The target is an mRNA interferase of the RelE/StbE family from Nocardiopsaceae, possibly a single domain of the full protein. The site spans a β-strand, whose backbone is available for pairing, and a neighbouring helical surface with hydrophobic and basic side chains.

Target sequence: MTNEGSRVFEVVFDGRAGKELGKLDKPVARRVYAAVMALAEEPRPEGGRRLSGHTDLWRIRVDDHRVVYSIDDGRLVVVALRVAHRRGVYRKL

Starting nanobody: EVQLVESGGGVVQPGGSLRLSCAASGFTFKDNFMYWYRQAAGIERELIASIIPGDIIEYADSVKGRFTISRDNSENTMYLQMNSLRAEDTGLYYCVKTDRVLTGRSPGSAFAHWGQGTLVTVSS

The predicted pose of the binder on its target:
């Protein structure tokens, strides 16, 4: 067991994620922003899931939205890549 | 090309007010992370206010209740209304564009665009 547990990551928004954040209703945008900021202290929260087929891509849920993000442990950076309403992908079968 | 031009600095007495402007070009203003930093001589730059997409606004504790950040997307201009100015507010004030969420550290030049700054002097 090591004493290196408390690391703080920088948080970056990709241009797409920033635009998507700006389109949300303000109360939702604030909750999404707060959840992404929390990743600075815990990039792998209990509510997060690793995306299949990707080593360092994760997603979290906030209300009816999902944030897809990447983790770079070497540089201590989290990049929010997408903010998408789950309704935005409509399945037809 | 990105350009950021600050204006509105000047000399003011303690308790006074100033309004800073940052005129921006070369990018879509409303979709970007915009910040005000200040720097006193010989001290590290200090993040004082932010406005990001969705109009999420945050302030440093040192300026909360005294400073107000805003923007006019139709004019591609960000403002900082500074009220109840104090001697410790003296410094060079910078407008900054970046995609990073800033926590008081200055980003490297590869991650941020900085204006040239506008000088605010609070003196009796």
């Amino acid at each position: 067991m090591t004493n290196e547990g408390s690391r703080v990551f920088e948080v970056v928004f990709d241009g797409r994620a920033g635009k998507e954040l700006g389109k949300l209703d303000k109360p939702v945008a604030r909750r999404v922003y707060a959840a992404v900021m929390a990743l600075a202290e815990e990039p792998r929260p209990e509510g997060g899931r690793r995306l299949s087929g990707h080593t360092d891509l994760w997603r979290i849920r906030v209300d009816d939205h999902r944030v897809v993000y990447s983790i770079d442990d070497g540089r201590l950076v989290v990049v929010a890549l997408r903010v998408a309403h789950r309704r935005g992908v409509y399945r037809k079968l | 090309e990105v350009q950021l031009v600050e204006s509105g600095g000047g000399v003011v007495q303690p308790g006074g007010s100033l309004r800073l402007s940052c005129a921006a070009s070369g990018f879509t203003f409303k979709d970007n992370f915009m910040y005000w930093y200040r720097q006193a001589a010989g001290i590290e730059r200090e993040l004082i206010a932010s406005i990001i997409p969705g109009d999420i606004i945050e302030y440093a504790d040192s300026v909360k209740g005294r400073f107000t950040i805003s923007r006019d997307n139709s004019e591609n201009t960000m403002y900082l209304q500074m009220n109840s100015l104090r001697a410790e507010d003296t410094g060079l004030y910078y407008c900054v564009k970046t995609d990073r969420v800033l926590t008081g550290r200055s980003p490297g030049s590869a991650f941020a665009h900085w204006g040239q700054g506008t000088l605010v002097t609070v003196s009796s």

All structures and binding outcomes here come from computation, not experiment. Numbering is sequential along each chain, and residues belong to the nanobody unless assigned to the target.

At the start, CDR1 sets Asp31 against target Lys19 and Phe33 against target Phe13. In CDR2, Ile52, Pro53 and Ile56 cover the helices. In CDR3, Arg100 forms a salt bridge with target Glu10, while Val101 pairs with the backbone of target Val11.

## Round 1: position 33

Phe33 to Ile, in CDR1, is predicted to impair binding. The phenylalanine rests against target Phe13, whereas the mutant cannot be placed reliably. A shorter, β-branched side chain probably substitutes poorly for the ring.

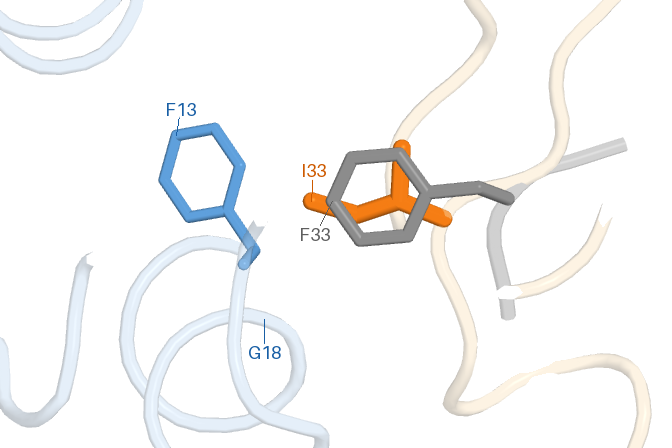
Phe33 to Ile near target Phe13 and Gly18, with the old side chain gray, the new one orange and target residues blue. Here and below, any dashes link polar atoms that lie close in one sampled model; the text counts only contacts that most of the models share.

## Round 2: position 54

Gly54 to Leu, in CDR2, leaves predicted binding about unchanged. Glycine grazes target Gly22 and Lys26; leucine contacts both and adds a backbone hydrogen bond to the lysine. However, Pro53 loses target Gly18 and Ile56 loses target Tyr33, which may cancel the benefit. Glycine stays.

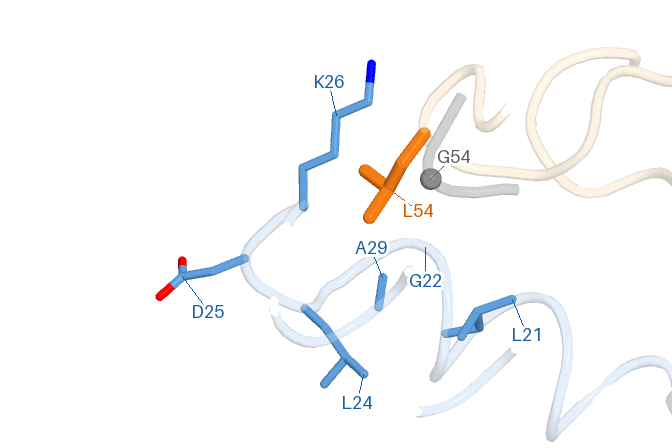
Gly54 to Leu among target Leu21, Gly22, Lys26 and Ala29.

## Round 3: position 52

The calculation disfavors Ile52 to Arg, in CDR2. Isoleucine lies against target Tyr33, and with arginine no dependable complex emerges. A long, charged side chain may be ill suited to this hydrophobic contact.

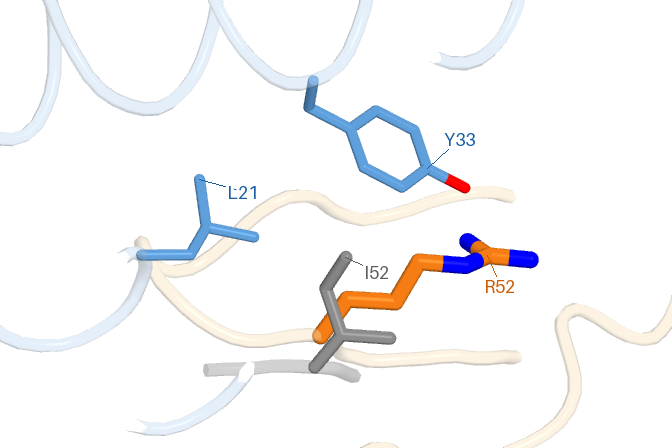
Ile52 to Arg beside target Leu21 and Tyr33.

## Round 4: positions 53 and 100

Pro53 to Ser with Arg100 to Tyr is a predicted loss. The pair removes the rigid ring next to target Gly18 and the arginine that engages target Glu10 and Val12. The mutant's placement is uncertain, and either mutation could be responsible.

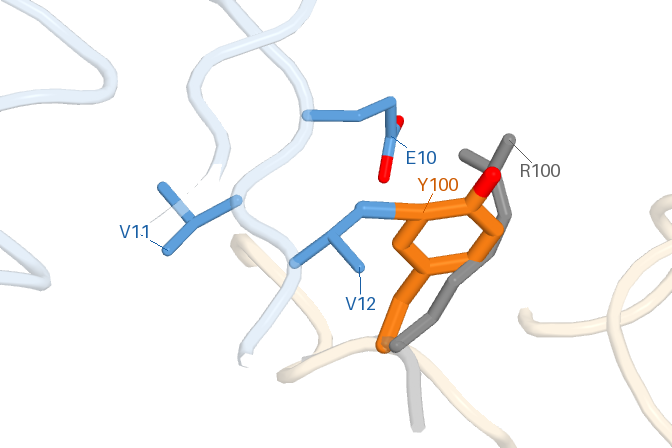
Arg100 to Tyr near target Glu10, Val11 and Val12.

## Round 5: position 58

With Glu58 to Thr, in CDR2, the nanobody is about as likely to bind, by the model. Glutamate only brushes target Tyr33 and threonine makes no lasting contact, so the position looks peripheral. The starting design remains the incumbent.

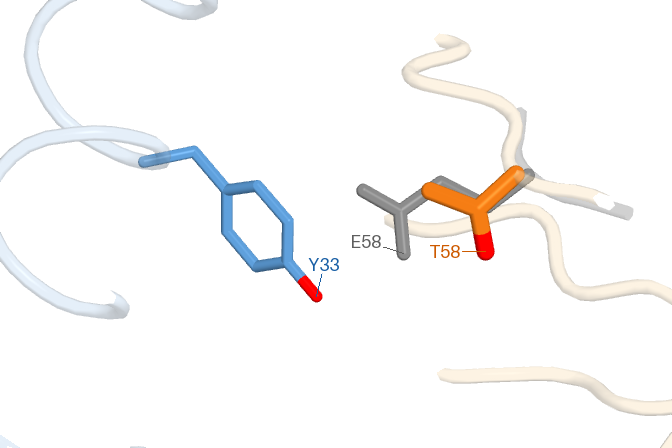
Glu58 to Thr near target Tyr33.

## Round 6: position 52

Ile52 to Phe is expected to enhance affinity. Both residues meet target Tyr33, but an aromatic ring plausibly offers it a broader surface while keeping the contact nonpolar. Neighbouring Pro53 also picks up target Leu21. Phe52 is carried forward.

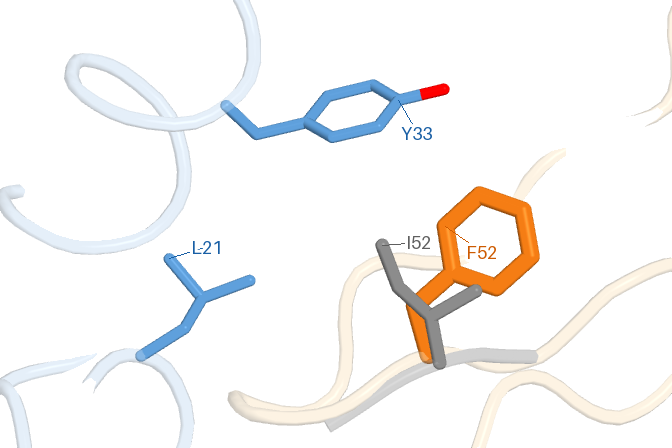
Ile52 to Phe beside target Leu21 and Tyr33.

## Round 7: positions 33 and 54

Phe33 to Met with Gly54 to Met is strongly disfavored by the calculation, and no clear binding mode remains. The ring facing target Phe13 disappears, while bulk arrives where glycine skims target Leu21, Gly22, Lys26 and Ala29. The two effects cannot be separated.

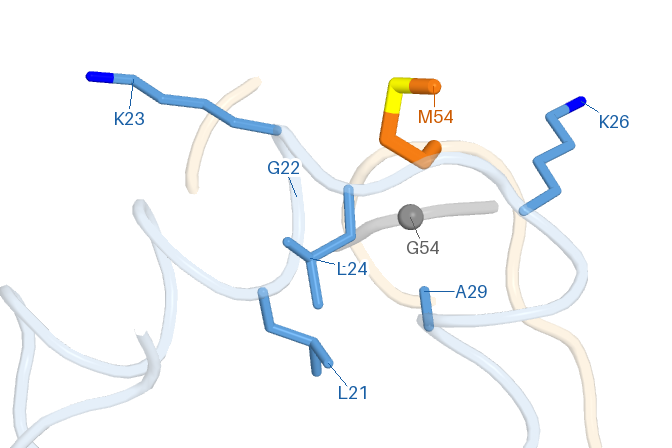
Gly54 to Met among target Leu21, Gly22, Lys26 and Ala29.

## Round 8: position 99

Asp99 to Asn, in CDR3, brings a predicted gain and joins the incumbent. The main-chain hydrogen bond with target Phe13 persists, and asparagine adds contact with target Val12. The neutral amide may sit more comfortably than a carboxylate beside that hydrophobic side chain.

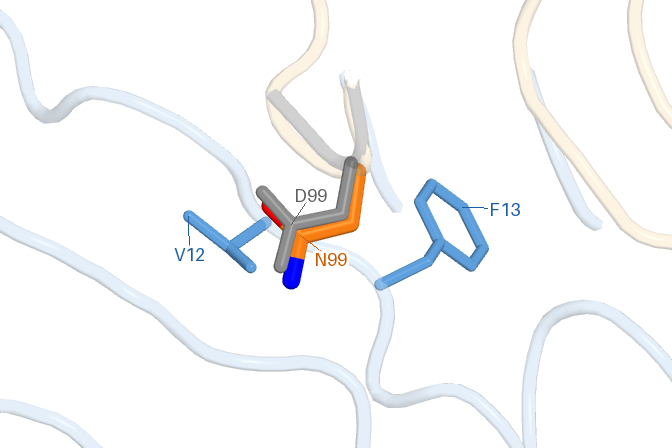
Asp99 to Asn alongside target Val12 and Phe13.

## Round 9: position 54

Gly54 to Leu, now alongside Phe52 and Asn99, is predicted to impair binding severely. Glycine's light contact with the helices gives way to an unreliable complex. The same mutation is neutral in round 2, so the intervening changes, perhaps nearby Phe52, may leave the loop less room to adjust.

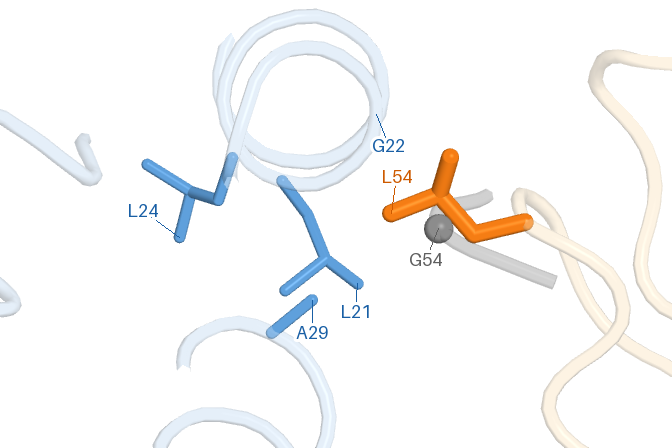
Gly54 to Leu near target Leu21, Gly22, Leu24 and Ala29.

## Round 10: position 56

A large predicted loss follows Ile56 to Asn, in CDR2. Isoleucine nestles among target Leu21, Ala29, Arg30 and Tyr33; the mutant has no trustworthy placement. Although similar in size, asparagine would probably bury a polar amide on a largely nonpolar patch.

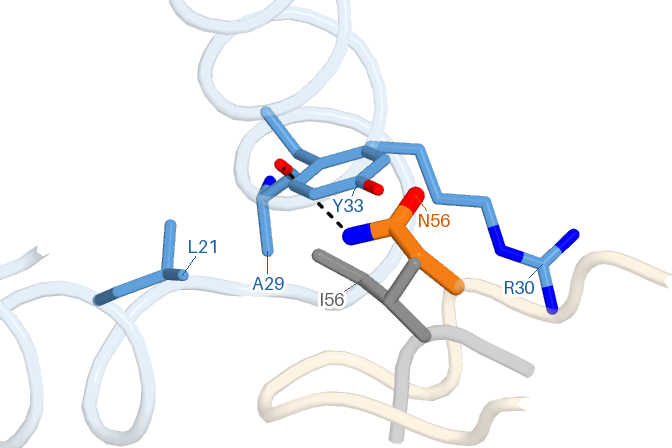
Ile56 to Asn among target Leu21, Ala29, Arg30 and Tyr33.

## Round 11: positions 33 and 54

Phe33 to Met with Gly54 to Asp makes the nanobody far less likely to bind, by the model. Its orientation on the target is unresolved. Losing the ring against target Phe13 could explain this, as could pressing a carboxylate against the helices, even with target Lys26 nearby.

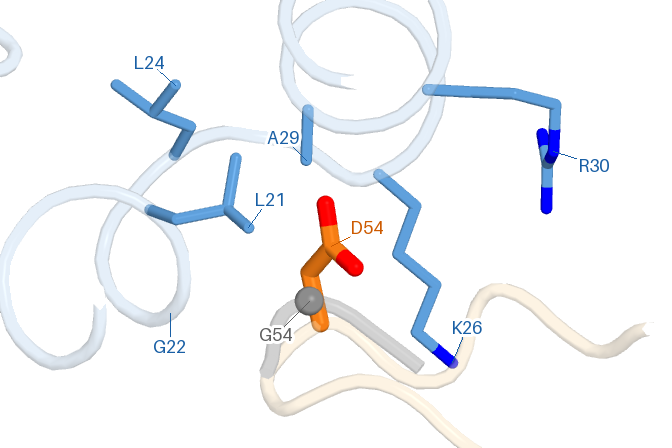
Gly54 to Asp, with the variant laid onto the earlier design's pose, near target Leu21, Gly22, Lys26 and Ala29.

## Round 12: positions 103 and 106

Thr103 to Pro with Ser106 to Thr, both in CDR3, is favored by the calculation. Proline settles against target Met37, which threonine only grazed, while position 106 makes no regular contact either way. Asn99 gains a hydrogen bond to the backbone of target Phe13 and Leu102 reaches target Glu10, although Asn99 and Val101 lose packing with target Val12 and Val11, respectively. Both mutations are kept, with neither individually credited.

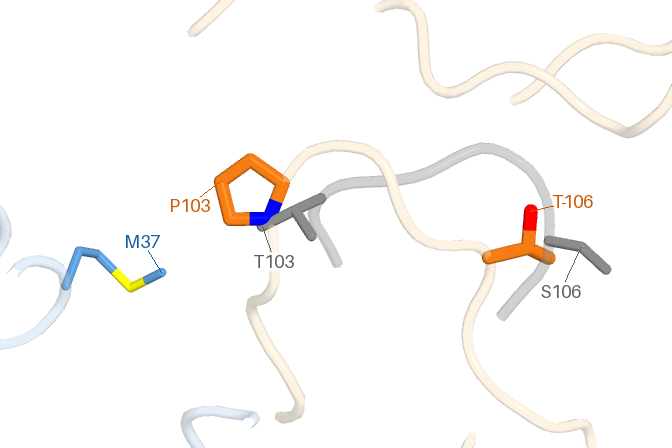
Thr103 to Pro and Ser106 to Thr, with target Met37.

## Round 13: positions 53 and 103

Pro53 to Thr with Pro103 to Val is expected to reduce affinity sharply. Position 53 trades target Gly18 for a glancing contact with target Gly22, and position 103 moves from target Met37 to Val8. Phe52 shifts to target Gly18 and Leu21, leaving target Tyr33, which Phe33 now meets. Removing both prolines seems to reseat the interface unfavorably.

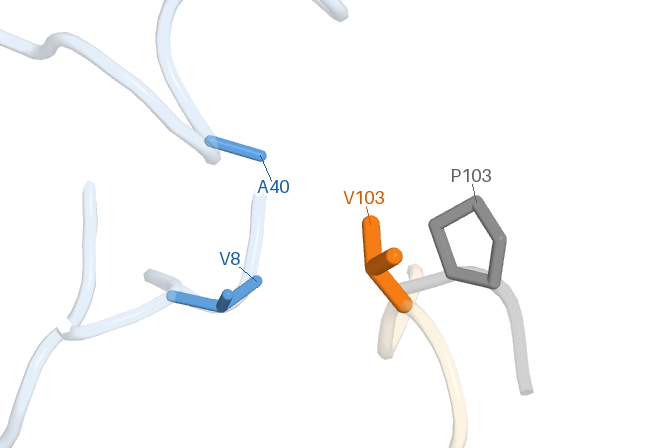
Pro103 to Val, with the old binder laid onto the new pose, near target Val8 and Ala40.

## Round 14: position 105

Arg105 to Asn, in CDR3, is a predicted loss. Arginine makes only marginal contact with target Val8, and asparagine has no consistent partner. So small a difference does not explain the result.

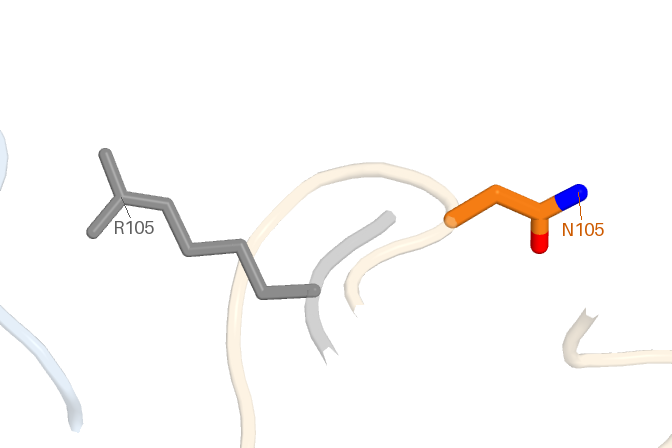
Arg105 to Asn, with the old binder laid onto the new pose and no target residue close enough to draw.

## Round 15: position 33

On the present incumbent, Phe33 to Ile is strongly disfavored by the calculation. Without the ring against target Phe13, the complex is again poorly defined. The mutations accumulated elsewhere apparently cannot compensate.

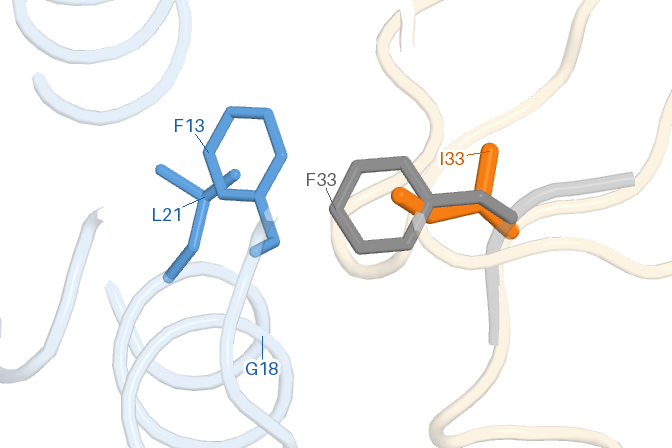
Phe33 to Ile near target Phe13, Gly18 and Leu21.

## Round 16: position 29

Phe29 to Leu, in CDR1, is predicted to improve binding and is retained. Neither residue consistently touches the target, and Ile56 loses contact with target Leu21, so the contacts offer no explanation. An indirect effect on loop shape is possible.

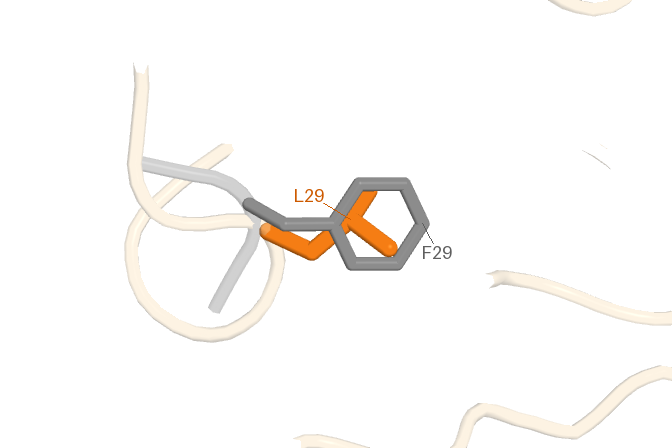
Phe29 to Leu, with no target residue close enough to draw.

## Round 17: position 33

With Leu29 in place, Phe33 to Ile gives a large predicted loss. The phenylalanine now contacts both target Phe13 and Leu21, while the mutant finds no convincing fit. Isoleucine may lack the reach and flat face to span them.

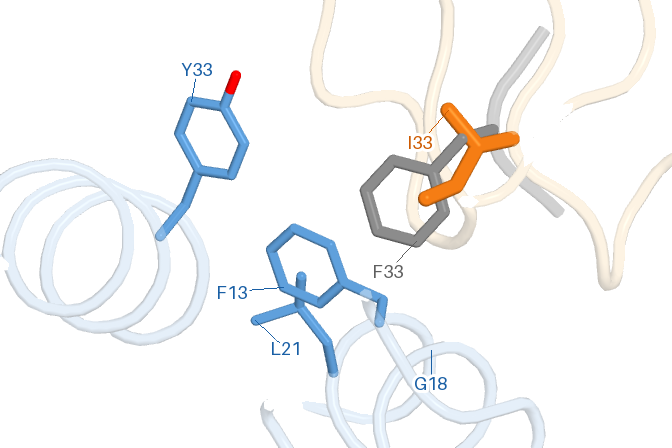
Phe33 to Ile near target Phe13, Gly18, Leu21 and Tyr33.

## Round 18: positions 98 and 103

Thr98 to Ser with Pro103 to Thr, both in CDR3, is more likely to bind, by the model, and becomes the incumbent. Position 98 has no stable target contact before or after, and the restored Thr103 only brushes target Met37. Yet Phe33 gains target Tyr33, and Val101 recovers its packing with target Val11. The benefit may be indirect; proline is evidently dispensable in this combination.

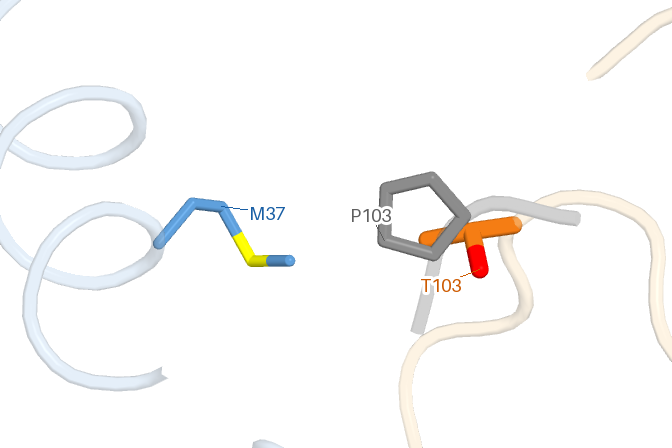
Pro103 to Thr beside target Met37.

## Round 19: positions 33 and 54

Phe33 to Leu with Gly54 to Pro is expected to reduce affinity. Leucine keeps target Phe13 but loses target Tyr33, while proline presses against target Gly22 and Ala29. Pro53 gains a backbone hydrogen bond to target Tyr33 and Ile56 reaches target Lys26, but Asp55 loses its packing and salt bridge with that lysine. The losses seem to outweigh the additions, though neither mutation is isolated.

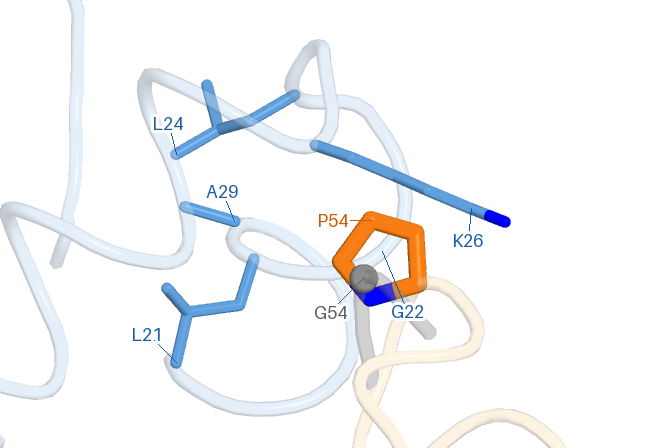
Gly54 to Pro among target Leu21, Gly22, Lys26 and Ala29.

## The resulting design

The best design comes from round 18 and is strongly favored by the calculation over the start, with a confidently predicted interface. It carries Phe29 to Leu, Ile52 to Phe, Thr98 to Ser, Asp99 to Asn and Ser106 to Thr.

Final nanobody: EVQLVESGGGVVQPGGSLRLSCAASGFTLKDNFMYWYRQAAGIERELIASIFPGDIIEYADSVKGRFTISRDNSENTMYLQMNSLRAEDTGLYYCVKSNRVLTGRTPGSAFAHWGQGTLVTVSS

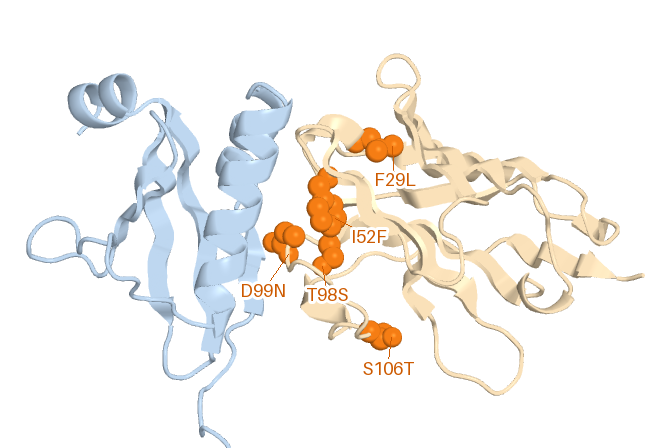
The final complex, with the target pale blue, the binder pale orange and side chains that differ from the start as orange spheres.

## What this target wants

The predictions favor a hydrophobic centre: an aromatic ring at 33 against target Phe13 and Tyr33, another at 52 against that same tyrosine, and a nonpolar side chain such as Ile56 on the helices. Along the strand, they favor main-chain pairing through a neutral Asn99 and through Val101, whose side chain reaches target Phe13, Tyr33 and Met37.

The preferred design also keeps Pro53 and salt bridges from Asp55 to target Lys26 and Arg100 to target Glu10, although these residues, like Val101, are never mutated alone. Leu29 and Arg105 are favored for reasons the contacts leave open.

The predictions argue against isoleucine at 33, arginine at 52 and a polar amide at 56. Glycine is the safest choice at 54, where bulk tolerated in the starting design becomes costly once the surrounding interface changes.